# Substitutions in an antibody Fv against a RelE/ParE family toxin

The binder covers a largely helical surface of a type II toxin-antitoxin system RelE/ParE family toxin from Macrococcus bohemicus. Aromatic and aliphatic side chains lie there among charged and amide groups. All structures here are computed, and every verdict on binding comes from calculation rather than experiment.

Target: MLYRITYSELAKQEIENIFNYIVYDLKNVKAAIDLRNNINRKFKSLKQFPYAYPIYKTQKDLEEEYRILVVNNYLLFYIVDDANKKISIERVIYRRKKLD

Starting Fv: VH: QVQLVQSGAEVKKPGASVKVSCKASGYTFTKANISWVRQAPGQGIEWMGWIHIKYGITNYAQKVQGRVTMTTDRSTSTAYMDLRSLRSDDTAVYYCARDYLIVTYNTIIFIGMDVWGQGTTVTVSS VL: DVVMTQSPLSLPVTLGQPASISCRSSQSLENDNGYNLLNWFQQRPGQSPRRLIYKGSTRDSGVPDRFSGSGSGTDFTLKISRVEAEDVGFYYCMQALNLRFTFGGGTKVEIK

Predicted starting complex, target first:
Amino acid sequence: MLYRITYSELAKQEIENIFNYIVYDLKNVKAAIDLRNNINRKFKSLKQFPYAYPIYKTQKDLEEEYRILVVNNYLLFYIVDDANKKISIERVIYRRKKLD
Amino acid sequence: QVQLVQSGAEVKKPGASVKVSCKASGYTFTKANISWVRQAPGQGIEWMGWIHIKYGITNYAQKVQGRVTMTTDRSTSTAYMDLRSLRSDDTAVYYCARDYLIVTYNTIIFIGMDVWGQGTTVTVSS
Amino acid sequence: DVVMTQSPLSLPVTLGQPASISCRSSQSLENDNGYNLLNWFQQRPGQSPRRLIYKGSTRDSGVPDRFSGSGSGTDFTLKISRVEAEDVGFYYCMQALNLRFTFGGGTKVEIK
């Protein structure tokens, strides 16, 4: 059974801003399409294996268990809702430094 | 009424340049792109490139890369295609057509060529 | 570049009868959202091309309902359910995948 991908309103805006930046500021529509395609490839796997990616570890006591999916230089933070078979993409953030 | 009106026919010698204009009316010029295509006599349609009007982003077909420049004048809602170093096999009818690049959080697609200009015949002969 | 192959090259038809034009691409034209990025154009004798169908099967405004597009992936078909005299001319498919557009070689529709 495949999980359904949803986006928070903040994540929608963040990802659209990323695409607009690549297309219009970097003037590289091909790179934006490649990023879109890479995200979709990762989502195909994520829908089948929602727990495949690492838990976001933080010192703070968060109310939800966030997981991180890395695509190119971007971090996609998501939550799994098992009851509704749903994956919610909550944040999409540019990775400014290489992760260890 | 949405229209693309092109400049008139041109006769050129090999080695010359030609600049074809495409004036848009009936829509917001900066919200769309312009593609240029050509059709040699008795032949099919060959895409030459497009220009994003608002940002000046261009993408040229490999066959004409280095010889073509696409520009705009937003004040007159006009797109231009400049083809240099003309050869006899550049003889064709040149068309402009309106395109849209759609960018959303989950979709980047090109919806293209819904409105076409009337065509501009360029003849290259010695 | 994506290669587009049309068949037939010439299609003589009888008025009032159906016509079918095939277009095949060298790679899938389905994007990750499930859209088929394939357009169909009509060029009547002496006229500019006119878009008939976009996204594989979506008919443009003002295009008669006798025109329909179908297919997915690499194989696409334009159908004219009942050919009329005004349908004479050339028909082209065009792919819009990867920002570098390519046209099929064209199909001449003529009344026999």
């Amino acid at each position: 059974m495949l999980y359904r991908i949803t986006y928070s309103e903040l994540a929608k805006q963040e990802i659209e801003n990323i695409f607009n930046y690549i297309v219009y500021d970097l003037k590289n529509v091909k790179a934006a399409i490649d990023l879109r395609n890479n995200i979709n490839r990762k989502f195909k796997s994520l829908k089948q294996f929602p727990y495949a990616y690492p838990i976001y570890k933080t010192q703070k006591d968060l109310e939800e268990e966030y997981r991180i999916l890395v695509v190119n230089n971007y971090l996609l933070f998501y939550i799994v809702d098992d009851a509704n078979k749903k994956i919610s993409i909550e944040r999409v953030i540019y990775r400014r430094k290489k992760l260890d | 009424q949405v229209q693309l009106v092109q400049s008139g026919a041109e006769v050129k010698k090999p080695g010359a340049s030609v600049k074809v204009s495409c004036k848009a009316s009936g829509y917001t010029f900066t919200k769309a792109n312009i593609s240029w295509v050509r059709q040699a006599p008795g032949q099919g349609i060959e895409w030459m490139g497009w220009i994003h009007i608002k940002y000046g982003i261009t993408n040229y077909a490999q066959k004409v890369q280095g010889r073509v420049t696409m520009t705009t004048d937003r004040s007159t809602s006009t797109a231009y295609m400049d083809l240099r170093s003309l050869r006899s096999d550049d003889t064709a009818v040149y068309y402009c057509a309106r395109d849209y690049l759609i960018v959303t959080y989950n979709t980047i697609i090109f919806i293209g060529m819904d409105v076409w200009g009337q065509g501009t015949t360029v003849t290259v002969s010695s | 570049d994506v290669v587009m192959t049309q068949s037939p090259l010439s299609l003589p038809v009888t008025l009032g009868q159906p016509a079918s034009i095939s277009c095949r691409s060298s790679q899938s034209l389905e994007n990750d959202n499930g859209y088929n990025l394939l357009n169909w154009f009509q060029q009547r004798p002496g006229q500019s091309p006119r878009r008939l169908i976009y996204k594989g099967s979506t008919r443009d405004s003002g295009v008669p309902d006798r025109f329909s597009g179908s297919g997915s992936g690499t194989d696409f078909t334009l159908k004219i359910s009942r050919v009329e005299a005004e349908d004479v001319g050339f028909y082209y498919c065009m792919q819009a995948l990867n920002l570098r557009f390519t046209f099929g070689g064209g199909t001449k529709v003529e009344i026999k």

Numbering is sequential along each chain. Binder residues carry the prefix VH or VL, and unprefixed residues belong to the target. Each mutant is built on and compared with the parent, the best design so far.

Initially, CDR-H3 lies against Y7, K12, I15, F19, V29, A32 and I33, with a backbone hydrogen bond to R36. CDR-H2 covers Y24 and K27, while VL reaches V29, I33 and N40.

## VH Y55->L / VH Y105->N

This mutant ranks far lower. VH Y55, in CDR-H2, rests on Y24, which leucine only grazes. VH Y105, in CDR-H3, packs against Y7, K12 and I15, and asparagine gives up this packing, making a backbone hydrogen bond to N40 in a shifted pose. New bonds elsewhere apparently cannot compensate for the lost rings.

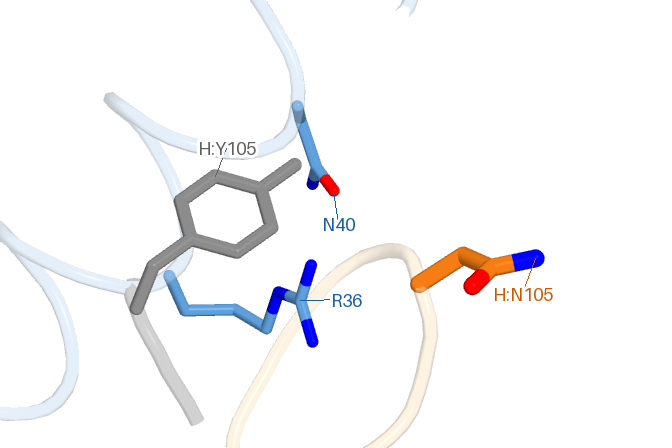
VH Y105->N near target R36 and N40, with the old binder laid onto the new pose; the old side chain is gray, the new orange and the target blue. Here and below, any dashes link polar atoms that lie close in one sampled model; the description keeps to bonds found in a majority of the models.

## VH V103->K / VH Y105->Q / VH N106->A

These substitutions are predicted to be severely damaging. In the parent, VH V103 sits against F19 and VH N106 skims R36. The mutant cannot be placed reliably, but a charge beside F19 and the loss of the VH Y105 ring plausibly both disrupt nonpolar packing.

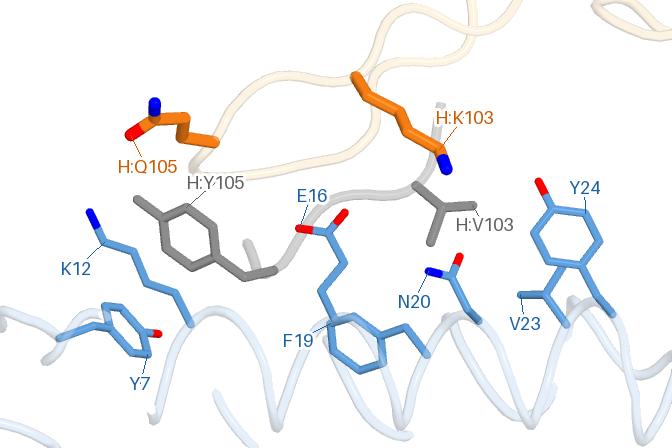
VH Y105->Q / VH V103->K, laid onto the parent's pose, near target Y7, K12 and F19.

## VH V103->S / VH I108->M

The modelled interaction gets weaker. VH S103 hardly reaches F19, and VH M108 keeps A32 but loses isoleucine's contacts with F19 and I33. Despite gains elsewhere, uncovering the F19 ring is a likely cost.

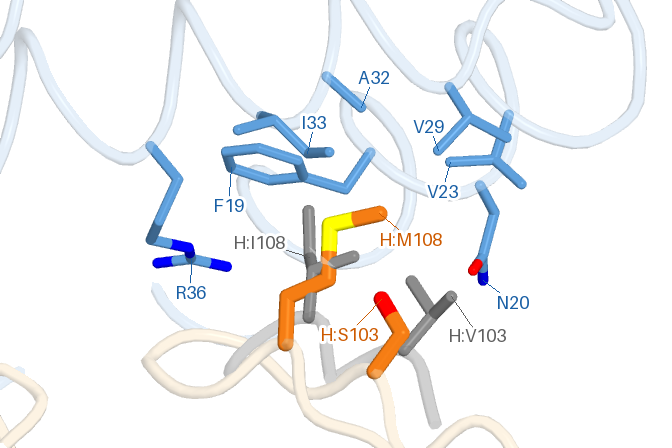
VH I108->M / VH V103->S beside target F19, A32 and I33.

## VH Y55->E / VH L101->F / VH Y105->F

A much weaker binder is expected, and its pose is uncertain. The substitutions put a charge at the Y24 contact, enlarge the CDR-H3 leucine lying on V29 and remove the VH Y105 hydroxyl. This does not show whether phenylalanine alone would serve at VH 105.

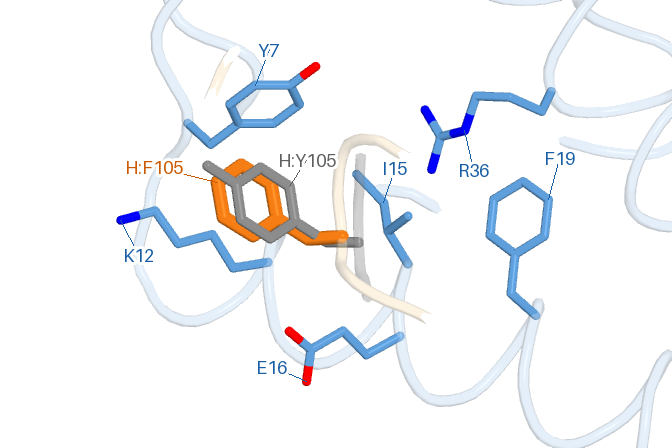
VH Y105->F near target Y7, K12 and I15.

## VH L101->Y / VH T107->V / VL N33->S

The combination is predicted to be strongly deleterious, and no dependable pose emerges. VH T107 and VL N33 only brush R36 in the parent. Tyrosine may be too bulky where VH L101 meets V29, though its effect is not isolated.

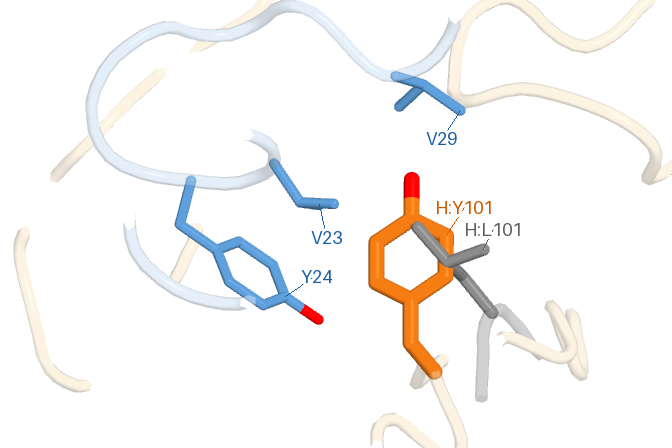
VH L101->Y near target V23, Y24 and V29.

## VH Y55->W / VH Y105->D

This pair ranks far below the parent and leaves the pose unresolved. Tryptophan enlarges the ring facing Y24, while a short, charged aspartate seems a poor replacement for the tyrosine spanning Y7, K12 and I15.

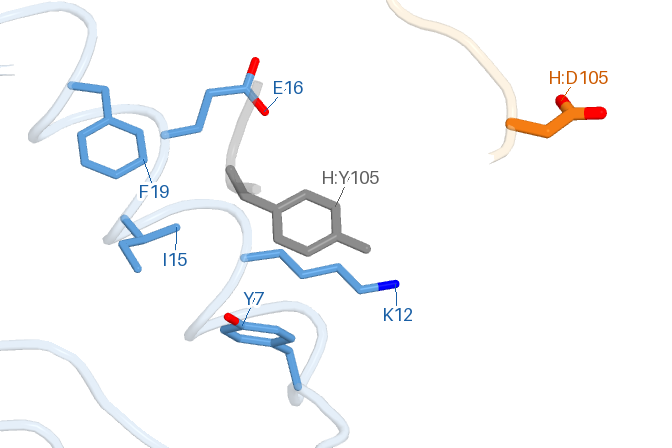
VH Y105->D, laid onto the parent's pose, near target Y7, K12 and I15.

## VH Y105->R / VL L99->K

The modelled interaction becomes much weaker, without a trustworthy pose. VL L99, in CDR-L3, normally covers V29 and I33. Both substitutions bring positive charge to largely nonpolar contacts, where shedding water would probably be costly.

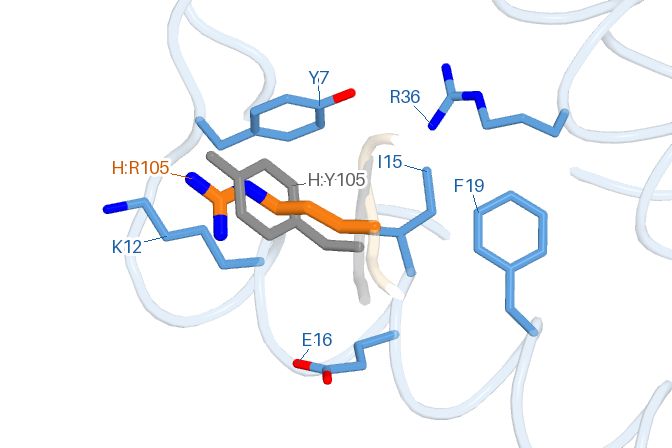
VH Y105->R near target Y7, K12, I15 and R36.

## VH H52->R / VL N31->T / VL D32->N

This mutant ranks higher and becomes the parent. VH R52 retains histidine's packing on Y24 and adds a hydrogen bond to N20. In CDR-L1, VL T31 meets I33, where asparagine had no stable contact. VL N32 exchanges aspartate's bond to N40 for packing against D34 and hydrogen bonds with D34, N37 and N38. A neutral amide can donate hydrogen bonds and should suit the acidic D34 better than a carboxylate.

The pose shifts: VH N33 bonds to Y24, VH L101 packs on Y24 and VH V103 reaches N20, while VH Y55 leaves Y24 and VL L99 leaves I33. No single substitution can be credited.

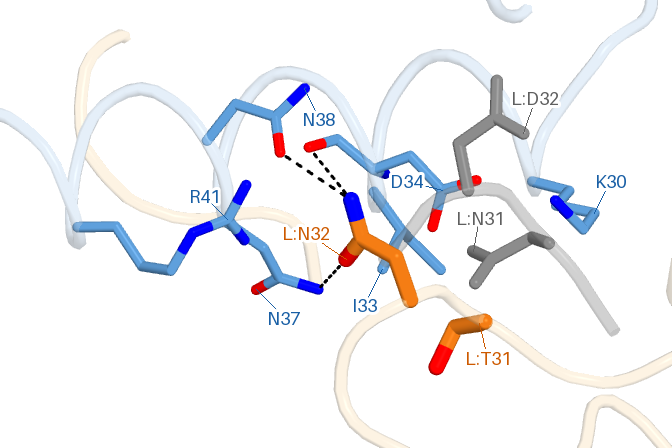
VL D32->N / VL N31->T near target I33, D34, N37 and N38, with the old binder laid onto the new pose.

## VH L101->P / VH N106->V / VL L97->F

The set is predicted to be deleterious. VH V106 gains Y7, and VL F97 preserves leucine's packing on K30 and backbone bonds with V29 and K30. VH P101, however, scarcely touches Y24, so lost packing or a constrained loop may be responsible.

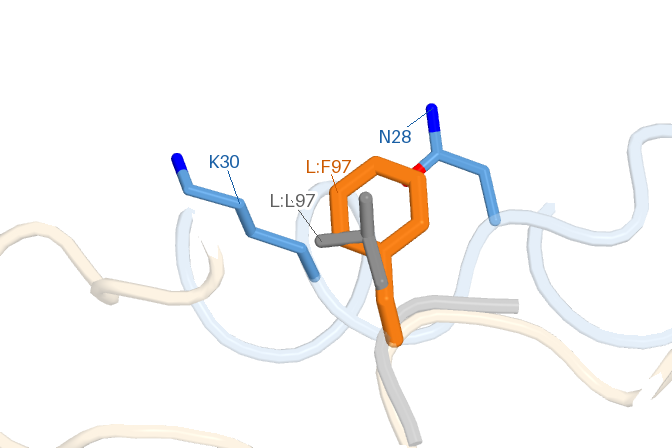
VL L97->F beside target N28 and K30.

## VH L101->I / VH T104->Y

This mutant is expected to be a far weaker binder. VH I101 packs on V29 instead of Y24, and VH Y104 loses threonine's faint contacts with E16 and F19. VL L37 also leaves I33, suggesting that changes in CDR-H3 can unsettle VL packing.

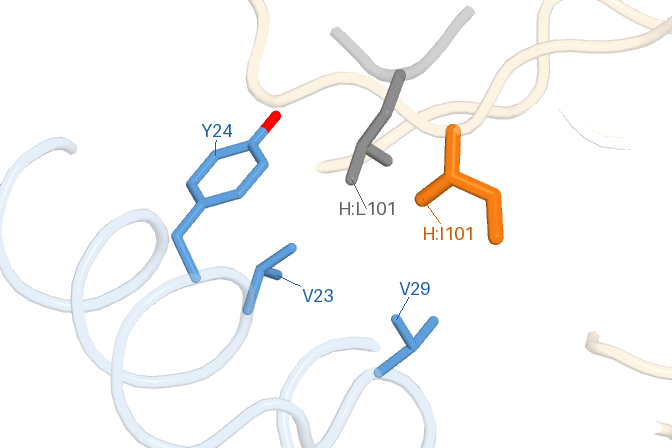
VH L101->I near target V23, Y24 and V29.

## VH V103->T / VH Y105->N

The pair ranks much lower. VH T103 holds F19 but loses N20, and VH N105 merely grazes K12 and R36. Asparagine again fails to reproduce tyrosine's packing, presumably for lack of a broad ring.

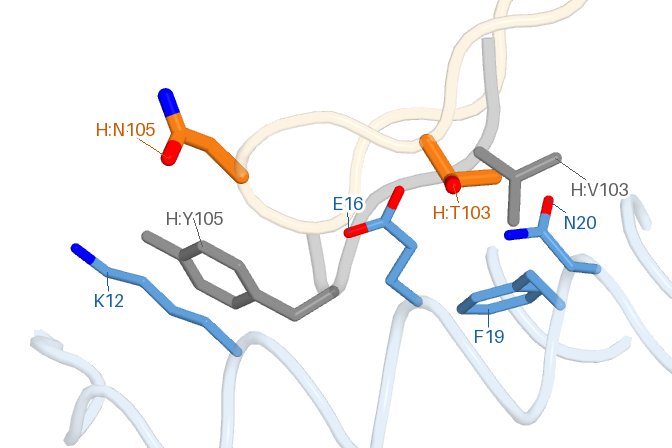
VH Y105->N / VH V103->T near target K12, F19 and N20, with the old binder laid onto the new pose.

## VH N59->E / VH T104->K / VL N32->Y

These substitutions are predicted to be damaging. The CDR-H2 contact at VH 59 moves from K27 to K30, and VH K104 only skims E16. VL Y32 trades the hydrogen bonds around D34 for packing on I39, N40 and F43. In the shifted pose, VH N33 and VH R52 also lose their bonds, and the new packing seems insufficient to repay these losses.

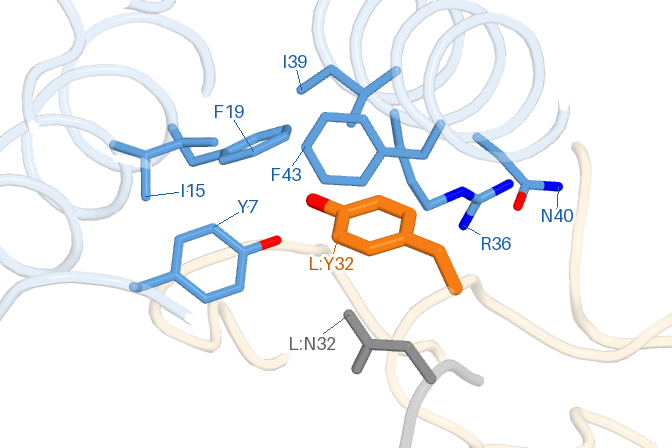
VL N32->Y near target I39, N40 and F43, with the old binder laid onto the new pose.

## VH L101->F / VL L97->I

Here the modelled interaction gets weaker. VL I97 keeps leucine's contacts, as fits bonds made by the backbone. VH F101 makes only glancing contact with Y24 and VH V103 loses N20, which points to a poorer CDR-H3 fit.

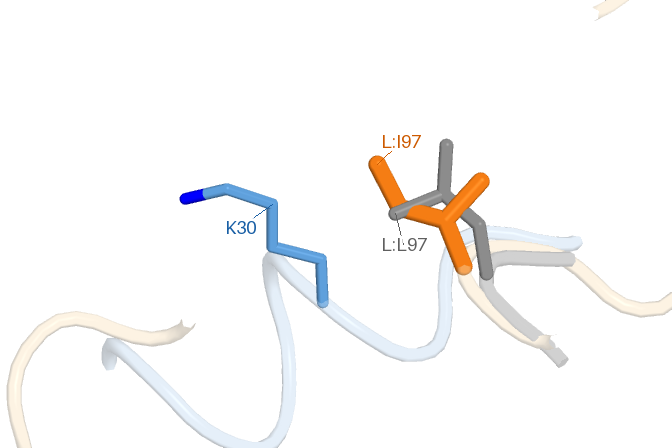
VL L97->I beside target K30.

## VH I108->V / VH F110->Y

This pair is predicted to be advantageous and is carried forward in the new parent. The smaller VH V108 still packs on F19, A32 and I33, while VH Y110 loosens phenylalanine's contact with V29. The contacts do not explain the gain.

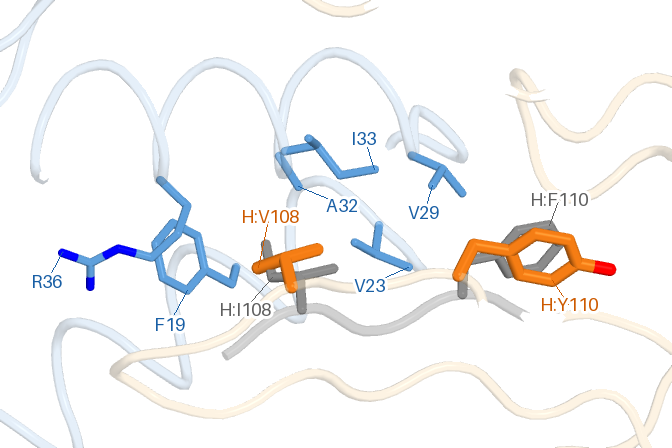
VH I108->V / VH F110->Y near target F19, V29, A32 and I33.

## VH N59->E / VH V103->I / VL L37->A

The mutant ranks far lower. VH E59 stays against K27, and VH I103 adds Y24 to valine's contacts with F19, N20 and V23. In CDR-L1, however, VL A37 loses leucine's packing on V29, K30 and I33, the likeliest source of the decline.

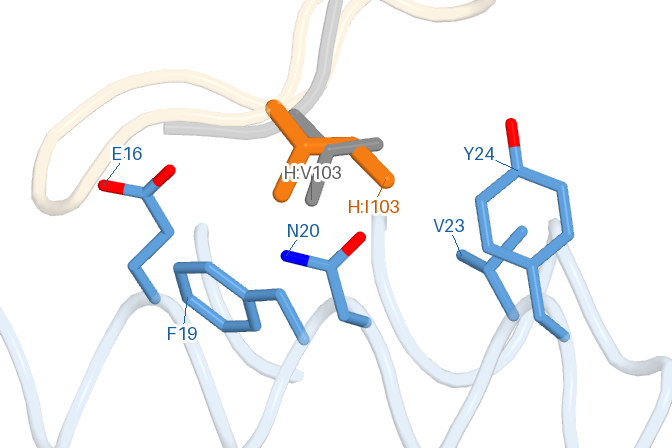
VH V103->I near target F19, N20, V23 and Y24.

## VH N33->D / VL L37->N

A much weaker binder is predicted. VH D33, in CDR-H1, loses asparagine's hydrogen bond to Y24, and VL N37 loses leucine's nonpolar contacts. As the pose shifts, VH W50 and VH R52 also leave Y24. Both replaced residues may help hold the Fv in position.

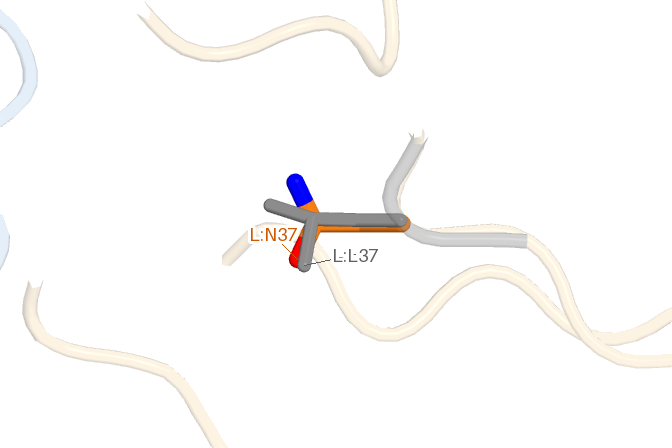
VL L37->N, with the old binder laid onto the new pose and no target residue close enough to be drawn.

## The resulting design and the target's preferences

The best design carries VH H52->R / VH I108->V / VH F110->Y / VL N31->T / VL D32->N. It ranks far higher than the start, and its interface is predicted with confidence.

Final Fv: VH: QVQLVQSGAEVKKPGASVKVSCKASGYTFTKANISWVRQAPGQGIEWMGWIRIKYGITNYAQKVQGRVTMTTDRSTSTAYMDLRSLRSDDTAVYYCARDYLIVTYNTVIYIGMDVWGQGTTVTVSS VL: DVVMTQSPLSLPVTLGQPASISCRSSQSLETNNGYNLLNWFQQRPGQSPRRLIYKGSTRDSGVPDRFSGSGSGTDFTLKISRVEAEDVGFYYCMQALNLRFTFGGGTKVEIK

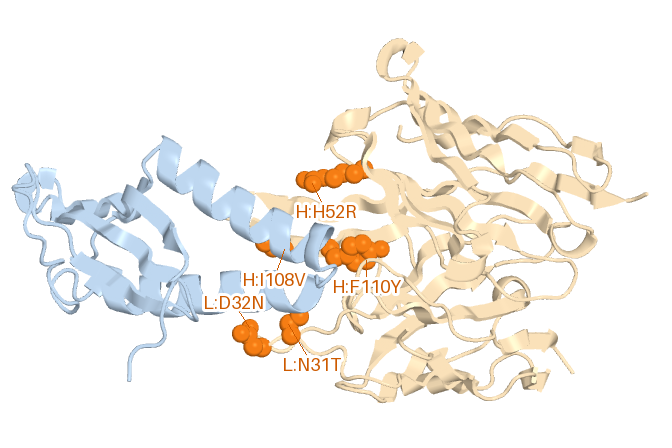
The final complex, with the target pale blue, the binder pale orange and side chains differing from the start as orange spheres.

The predictions favor aliphatic cover for the target's hydrophobic face: valines at VH 103 and VH 108 around F19, leucine at VH 101 against Y24, and leucines at VL 37 and VL 99 over V29. They also favor tyrosine at VH 105 across Y7, K12 and I15.

Around this core, the preferred design offers hydrogen bonds from VH N33 to Y24, from VH R52 to N20, and from VL N32 to D34, N37 and N38. VH W50 adds packing on Y24 and VL T31 on I33, while the VL L97 backbone bonds with V29 and K30.

The predictions argue against replacing VH Y105 or VH L101, shrinking VL L37, putting charged or small polar groups at nonpolar contacts, and trading the VL N32 hydrogen bonds for bulk. Because every mutant combines substitutions, each positional preference remains an inference.